The target was a lipocalin-like domain-containing protein from Prevotellaceae.

Target sequence: MKKTAILTLFLGLFATCCFAQEERKAFSGYIYNDEFETYLRINFYDQDVTIPGQDLYGELPGYLGKKNNSFCWVITSCKIKSENEAEMQLINDFGSEDLTATLIRKNDSTYILRQDEGSTLKVPRKGKWAKLPKTLEFKRNVK

Starting minibinder sequence: MTEREKLEQAYGQAQIALEKIQGLIKRLKKKYAEGKGVASYVAKQIKKYERQKKELKVEIVELAEELAQ

A model of the two together, with the target as the first chain:
Amino acid sequence: MKKTAILTLFLGLFATCCFAQEERKAFSGYIYNDEFETYLRINFYDQDVTIPGQDLYGELPGYLGKKNNSFCWVITSCKIKSENEAEMQLINDFGSEDLTATLIRKNDSTYILRQDEGSTLKVPRKGKWAKLPKTLEFKRNVK
Amino acid sequence: MTEREKLEQAYGQAQIALEKIQGLIKRLKKKYAEGKGVASYVAKQIKKYERQKKELKVEIVELAEELAQ
């Protein structure tokens, strides 16, 4: 009955250990936007990302989240087009909205998230939903 | 927190999870029907989440039965 919850706890611990190795792949890791206090956690190669603190969605290409907040947009599929471009599909955590988007790598530390077709990405901000611009810069921590 | 309060919290959390997985499945089925994305991958995701939905429904029934005692 509760076996799924136990397995998720153990998998969460393993994920921490795996992230100790260097992240040099173009579409793997964390990238952040400070203005909207949001991040993308992705691995478009292994597609083995889980959302911390829950096992509901299982392994994914990634998600858009916010620090200290349970909201998320789930990346349900992705396609790497080149070393500098990947497409993805996102659905919000209640399944009420979806969109396609493109992640453009400008250099080792700078990415552009471009929303293509569908709904507009929104994140919680100061007690309301803030729409993200059609294009938004994300930065990787390069240390 | 009492044992009953823990049970009520688990029941509420399971109902929220069911709502979320049902919404995700609905969106994935729409995408599959429209021929968007890689069909085999989308079908695999739907199958995965349908299994999780079934497990959640069983859990919710079991929690409801415990709460009725």
């Amino acid at each position: 009955m509760k076996k799924t919850a136990i397995l998720t706890l153990f998998l969460g611990l393993f994920a921490t250990c795996c992230f100790a190795q260097e992240e040099r792949k173009a579409f793997s890791g964390y990238i952040y936007n400070d203005e909207f206090e949001t991040y993308l956690r992705i691995n478009f190669y292994d597609q083995d990302v889980t959302i911390p603190g829950q096992d509901l969605y299982g392994e994914l290409p990634g998600y858009l989240g916010k620090k200290n907040n349970s909201f998320c947009w789930v990346i349900t599929s992705c396609k790497i087009k080149s070393e500098n471009e990947a497409e993805m599909q996102l659905i919000n955590d209640f399944g009420s909205e979806d969109l396609t988007a493109t992640l453009i790598r400008k250099n080792d530390s700078t990415y552009i998230l471009r929303q293509d077709e569908g709904s507009t990405l929104k994140v919680p901000r100061k007690g309301k939903w803030a729409k993200l611009p059609k294009t938004l810069e994300f930065k990787r921590n390069v240390k | 927190m009492t044992e009953r309060e823990k049970l009520e919290q688990a029941y509420g959390q399971a109902q929220i999870a069911l709502e979320k997985i049902q919404g995700l499945i609905k969106r994935l089925k729409k995408k599959y029907a429209e021929g968007k994305g890689v069909a085999s991958y989308v079908a695999k995701q739907i199958k995965k989440y349908e299994r999780q939905k079934k497990e959640l429904k069983v859990e919710i029934v079991e929690l409801a039965e415990e709460l009725a005692q």

All structures and effects on binding described here were computed, so they are plausible estimates rather than measurements.

Trial 1 made the replacement A17→V in the binder's first helix. When it was introduced, predicted binding weakened sharply relative to the starting design. A17 had rested against L56 in a target loop, whereas the valine variant could not be placed on the target with confidence. Valine branches close to the backbone, which may have crowded this contact or made the helix less stable.

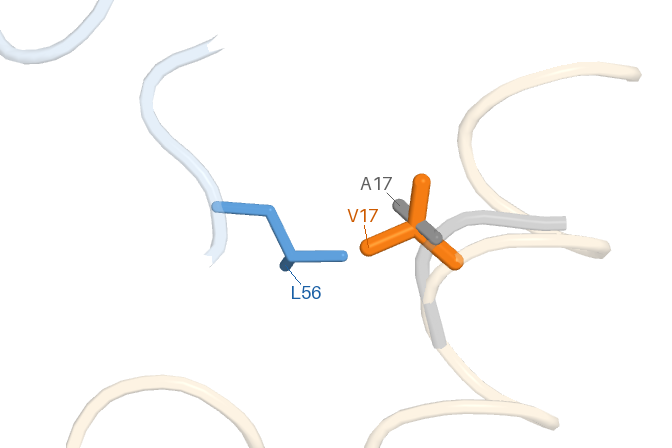
A17→V beside target L56, overlaid on the earlier design's pose, with the old side chain in gray, the new one in orange and target residues in blue. Throughout, dashed lines are the polar contacts of just the one model drawn; the description keeps to bonds found in a majority of the models.

In trial 2, A17→F made predicted binding much weaker. The contact between alanine and target L56 gave way to a complex with no reliable arrangement. Phenylalanine can pack well against leucine, but its ring probably needed more room than this site offered.

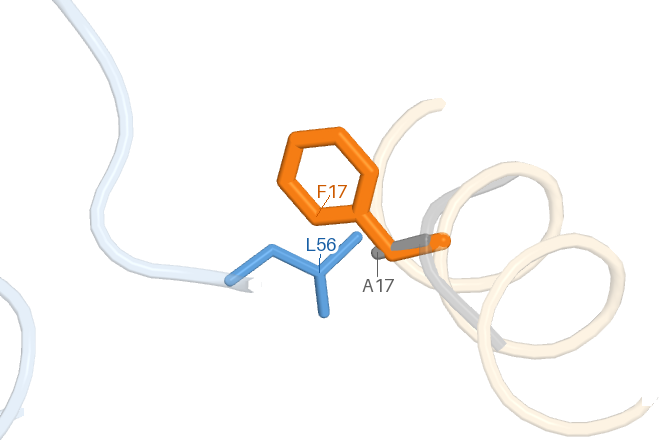
A17→F near target L56, with the variant laid onto the earlier design's pose.

Trial 3 tested E19→F, also in the first helix. With it in place, the binder was predicted to fall far short of the running best, still the starting design. E19 had lain against F94 in a target loop. Two aromatic rings might have stacked there, but no dependable bound structure emerged. The position may have needed a flexible side chain that could touch the ring while keeping a polar tip in water.

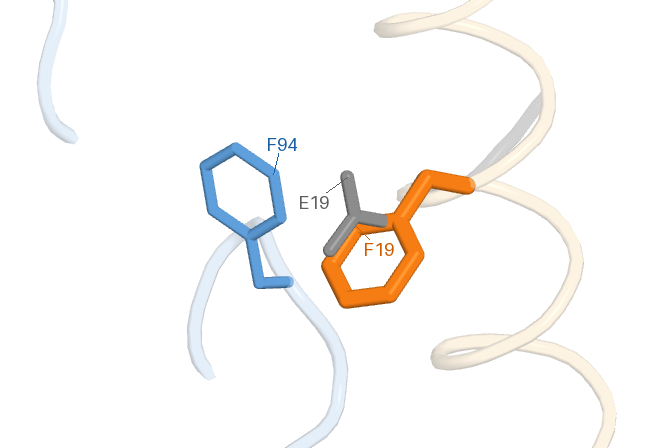
E19→F and target F94, superimposed on the earlier design's pose.

When A17→L was introduced in trial 4, modelled binding weakened greatly. The binder's placement became uncertain, so no contact could be identified to succeed that of alanine with target L56. Leucine is comfortable in helices, which suggested that added hydrophobic bulk was a problem at this position regardless of helix stability.

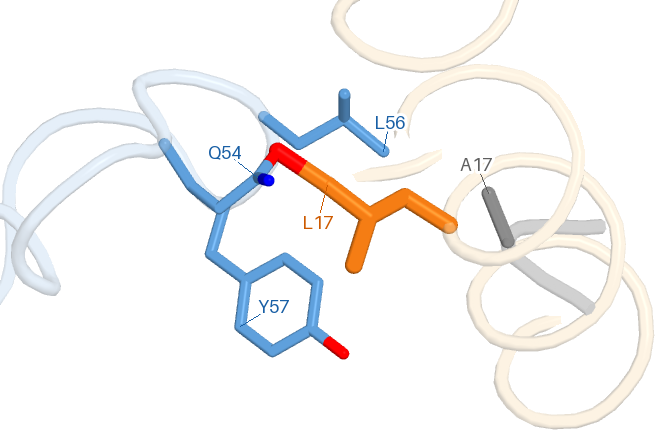
A17→L with target Q54, L56 and Y57.

In trial 5, the first-helix replacement K20→M made computed binding far weaker. K20 had packed against target L56, D93 and F94 and formed a salt bridge with D93, while the variant had no well-defined binding mode. Methionine kept a long, flexible chain but lacked the charged end, which may have been better suited to this partly polar space between target loops.

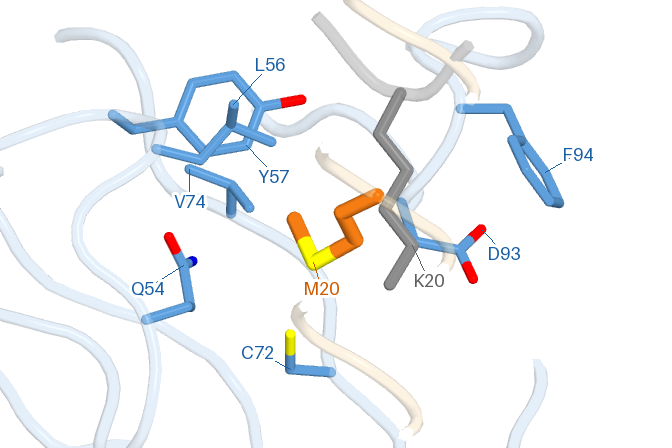
K20→M among target residues including L56, Y57, D93 and F94.

With L28→F in place in trial 6, the binder was predicted to underperform the running best by a wide margin. L28, farther along the first helix, had sat against T76 and I91 on the target's strands. The phenylalanine variant yielded no trustworthy complex. Both side chains are hydrophobic, so the likely difficulty was fitting a larger, rigid ring onto a patch that matched leucine.

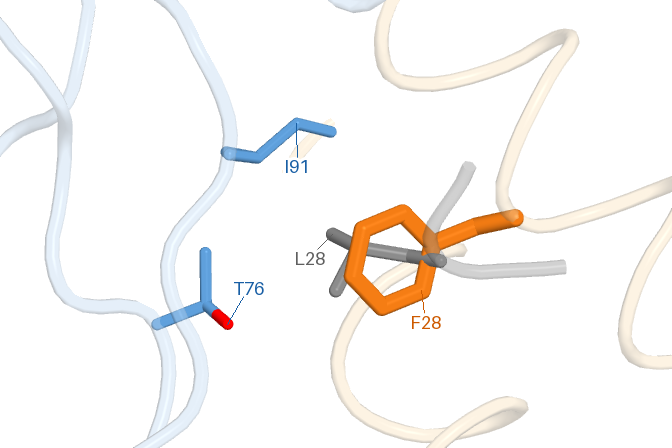
L28→F beside target T76 and I91.

Trial 7 introduced K48→R into the second helix, and predicted binding dropped steeply. K48 had donated hydrogen bonds to the backbone of target Y57 and E59. With arginine, the binder had no convincing position on the target. The positive charge was preserved, so this loop may have required the reach and geometry of lysine's compact amino group, which arginine's broad, flat tip would not reproduce.

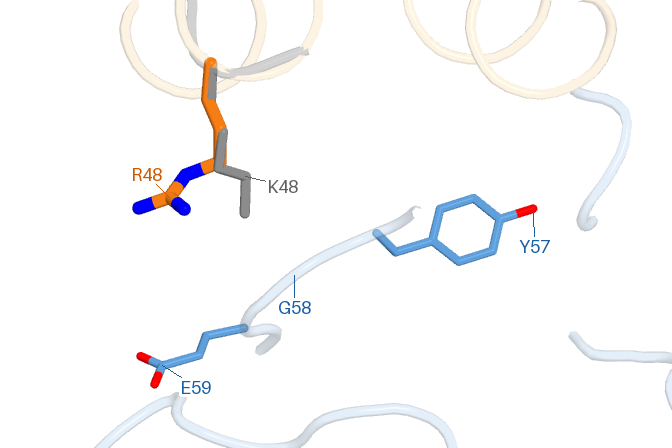
K48→R with target Y57, G58 and E59, overlaid on the earlier design's pose.

In trial 8, K20→Y made expected binding much weaker. Lysine's contacts with target L56, D93 and F94 again gave way to an unresolved interface. Neither a flexible nonpolar chain nor an aromatic ring had substituted for it, suggesting that the site preferred lysine's combination of a slender stem and a charged end.

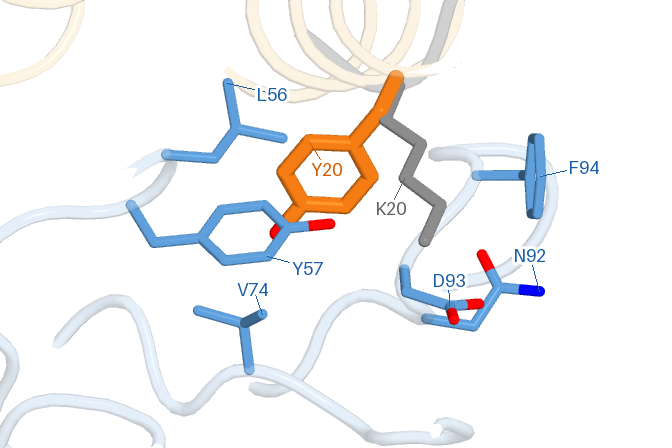
K20→Y laid onto the earlier design's pose, among target residues including L56, Y57, D93 and F94.

Trial 9 tested Q52→R in the second helix. With it in place, the binder was predicted to outperform the running best. Glutamine had only grazed target D55 and L56, and arginine did the same. Elsewhere, binder Y41 lost its hydrogen bond to target Q47. A positive charge near the acidic D55 might have added some attraction, but no salt bridge appeared and the contacts did not explain the gain. Q52→R was carried forward.

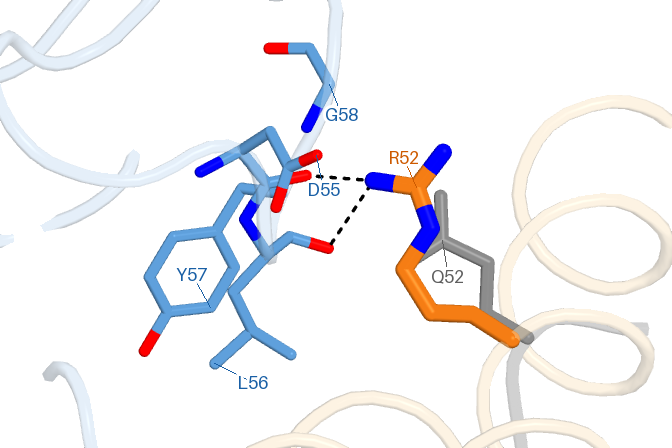
Q52→R near target D55, L56, Y57 and G58.

When A17→D was added to that design in trial 10, predicted binding improved. Aspartate packed against target L56, as alanine had. The backbone of V38, in the binder's loop, gained a hydrogen bond to target S77, while binder K20 lost its salt bridge with target D93, so that bridge was apparently dispensable here. Unlike valine, leucine and phenylalanine, aspartate is both short and charged, and it may have kept the contact while remaining exposed to water. The running best now carried A17→D + Q52→R.

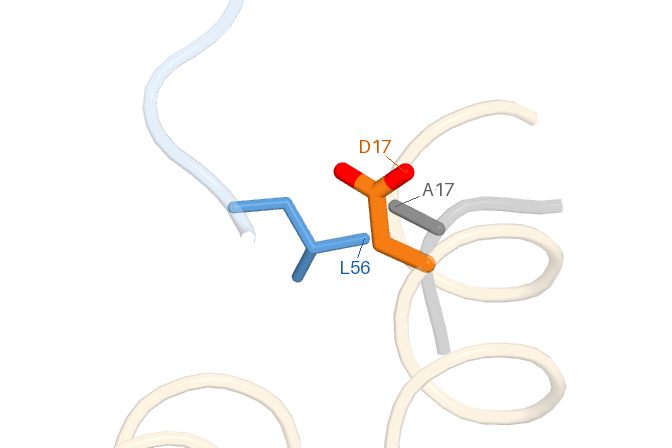
A17→D next to target L56.

In trial 11, D17→E made modelled binding far weaker. Aspartate had touched target L56, but the glutamate variant could not be positioned reliably. The charge was the same and the chain only one methylene longer, so negative charge alone did not account for aspartate's advantage. Taken together, the variants at position 17 pointed to tight limits on size and shape.

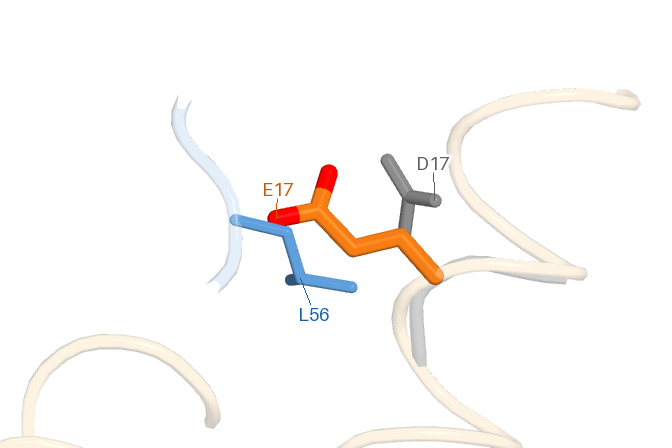
D17→E beside target L56, superimposed on the earlier design's pose.

Trial 12 changed the binder's own L56, in its second helix. With L56→P in place, the binder was expected to underperform the running best. The leucine had brushed target L56, whereas proline made no consistent target contact. Binder K20 regained its salt bridge with target D93, binder Y41 hydrogen-bonded to the backbone of target T76, and binder R52 packed against target Y57. However, binder R27 lost packing with target S96 and E97, as did binder L28 with target T76. Proline lacks the backbone hydrogen that a helix relies on, so a distortion may have loosened these more distant contacts.

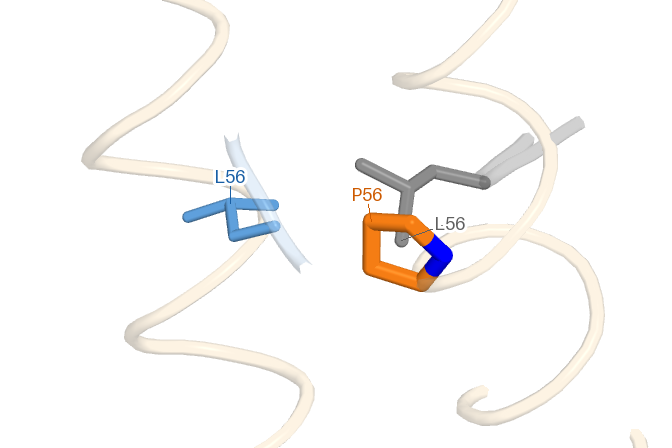
Binder L56→P with target L56.

When L28→A was introduced in trial 13, computed binding weakened severely. Leucine had covered target T76 and I91, and with alanine no credible docking remained. A methyl group was probably too short to reach that patch. Since phenylalanine had also fared badly, the site seemed to call for a hydrophobic side chain of intermediate size.

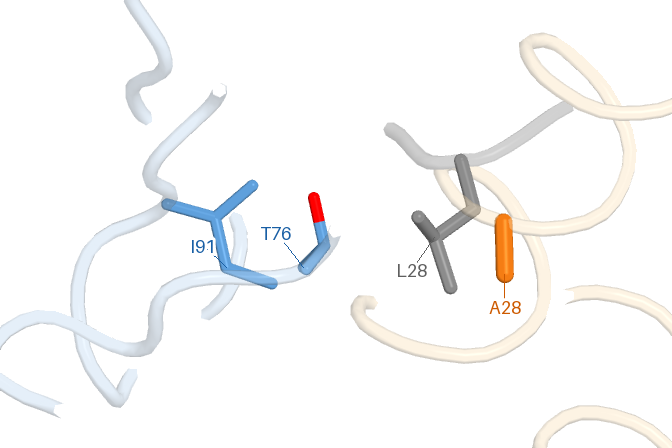
L28→A with target T76 and I91.

In trial 14, the binder replacement L56→W made predicted binding weaker. Where leucine had scarcely reached target L56, tryptophan packed against both D55 and L56 of the target. Binder Y41 and Q45 also gained hydrogen bonds to the backbone of target T76. In exchange, binder R27 lost packing with target S96 and E97, and binder K31 with target D98. As with proline, new contacts came at a cost around R27, perhaps because the large ring shifted how the binder sat.

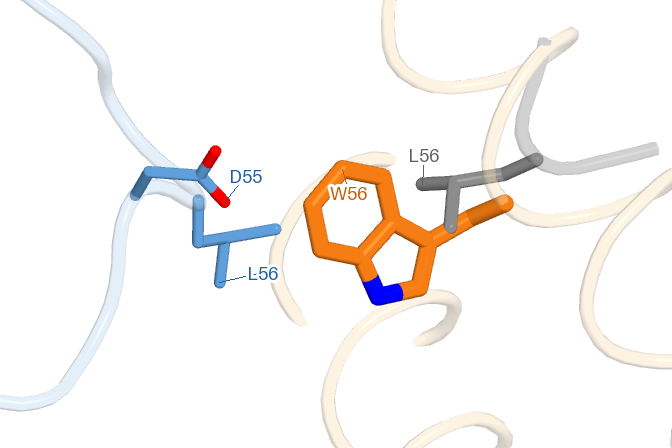
Binder L56→W beside target D55 and L56.

With I21→L in the first helix in trial 15, the binder was predicted to trail the running best. Both side chains lay against target L56, but the backbone hydrogen bond from binder V38 to target S77 disappeared, along with the packing of binder Y41 against target P61. Moving the branch point of an equally large side chain may have nudged the binder enough to disturb those contacts.

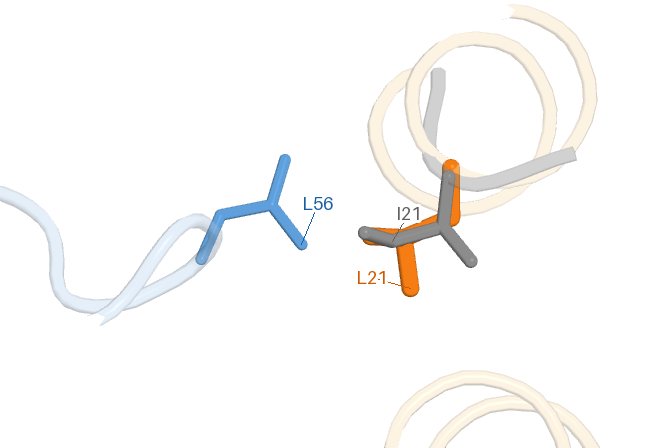
I21→L next to target L56.

Trial 16 introduced Y41→Q into the second helix, and predicted binding improved. Tyrosine had rested on target Q47 and P61, both in loops. Glutamine instead packed against target S77 and hydrogen-bonded to the backbone of target C78, in a strand. Binder K20 lost packing with target D93, and binder R27 with target E97. The slimmer, flexible amide probably reached a backbone partner that the ring could not, outweighing those losses. The replacement was kept.

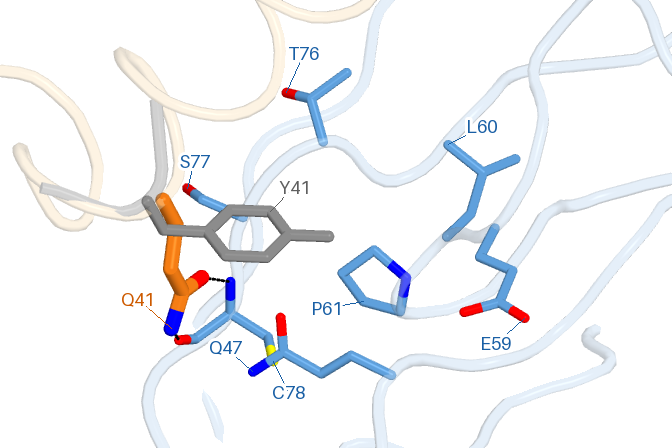
Y41→Q among target residues including Q47, P61, S77 and C78.

The best design overall carried A17→D + Y41→Q + Q52→R. It was predicted to bind far better than the starting design, and its interface was modelled with confidence.

Final sequence: MTEREKLEQAYGQAQIDLEKIQGLIKRLKKKYAEGKGVASQVAKQIKKYERRKKELKVEIVELAEELAQ

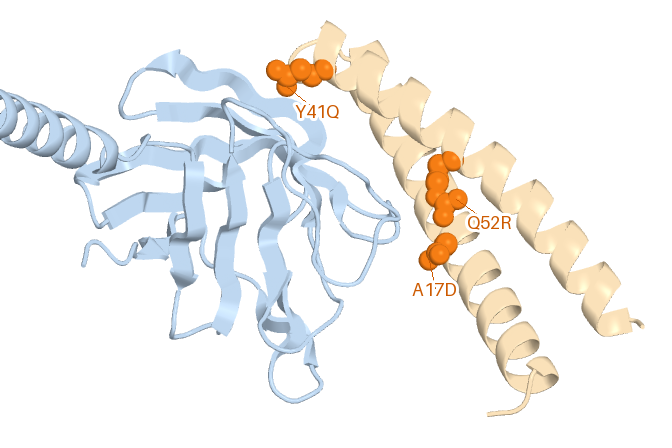
The whole final complex, with the target in pale blue, the binder in pale orange and the side chains from A17→D + Y41→Q + Q52→R as orange spheres.

The predictions favored a first helix fitted closely to the target's hydrophobic side chains. Binder I16, E19 and K20 lay against target F94, and binder D17, K20 and I21 against target L56. Binder L24 covered target Y57 and I91, while binder L28 covered target T76 and I91. Among the residues tried, the preferred ones were a short aspartate at 17, glutamate at 19, lysine at 20, isoleucine at 21 and a medium-sized leucine at 28. The binder's long, positive R27 and K31 both formed salt bridges with target D98, with R27 also hydrogen-bonding to the backbone of target G95 and S96, and K31 to target Q89.

Beyond binder V38, which touched target K79, the predictions favored polar side chains that could reach the target's backbone: glutamine at 41 for C78, lysine at 48 for Y57 and E59, and tyrosine at 49 for Y57. They also preferred arginine at binder position 52 and leucine at 56, although neither made much contact. They disfavored valine or longer side chains at 17, phenylalanine at 19, methionine or tyrosine at 20, much larger or smaller residues at 28, and proline or tryptophan at 56. Even the conservative D17→E, I21→L and K48→R lowered predicted binding, suggesting that this surface demanded a match in shape as well as in charge and hydrophobicity.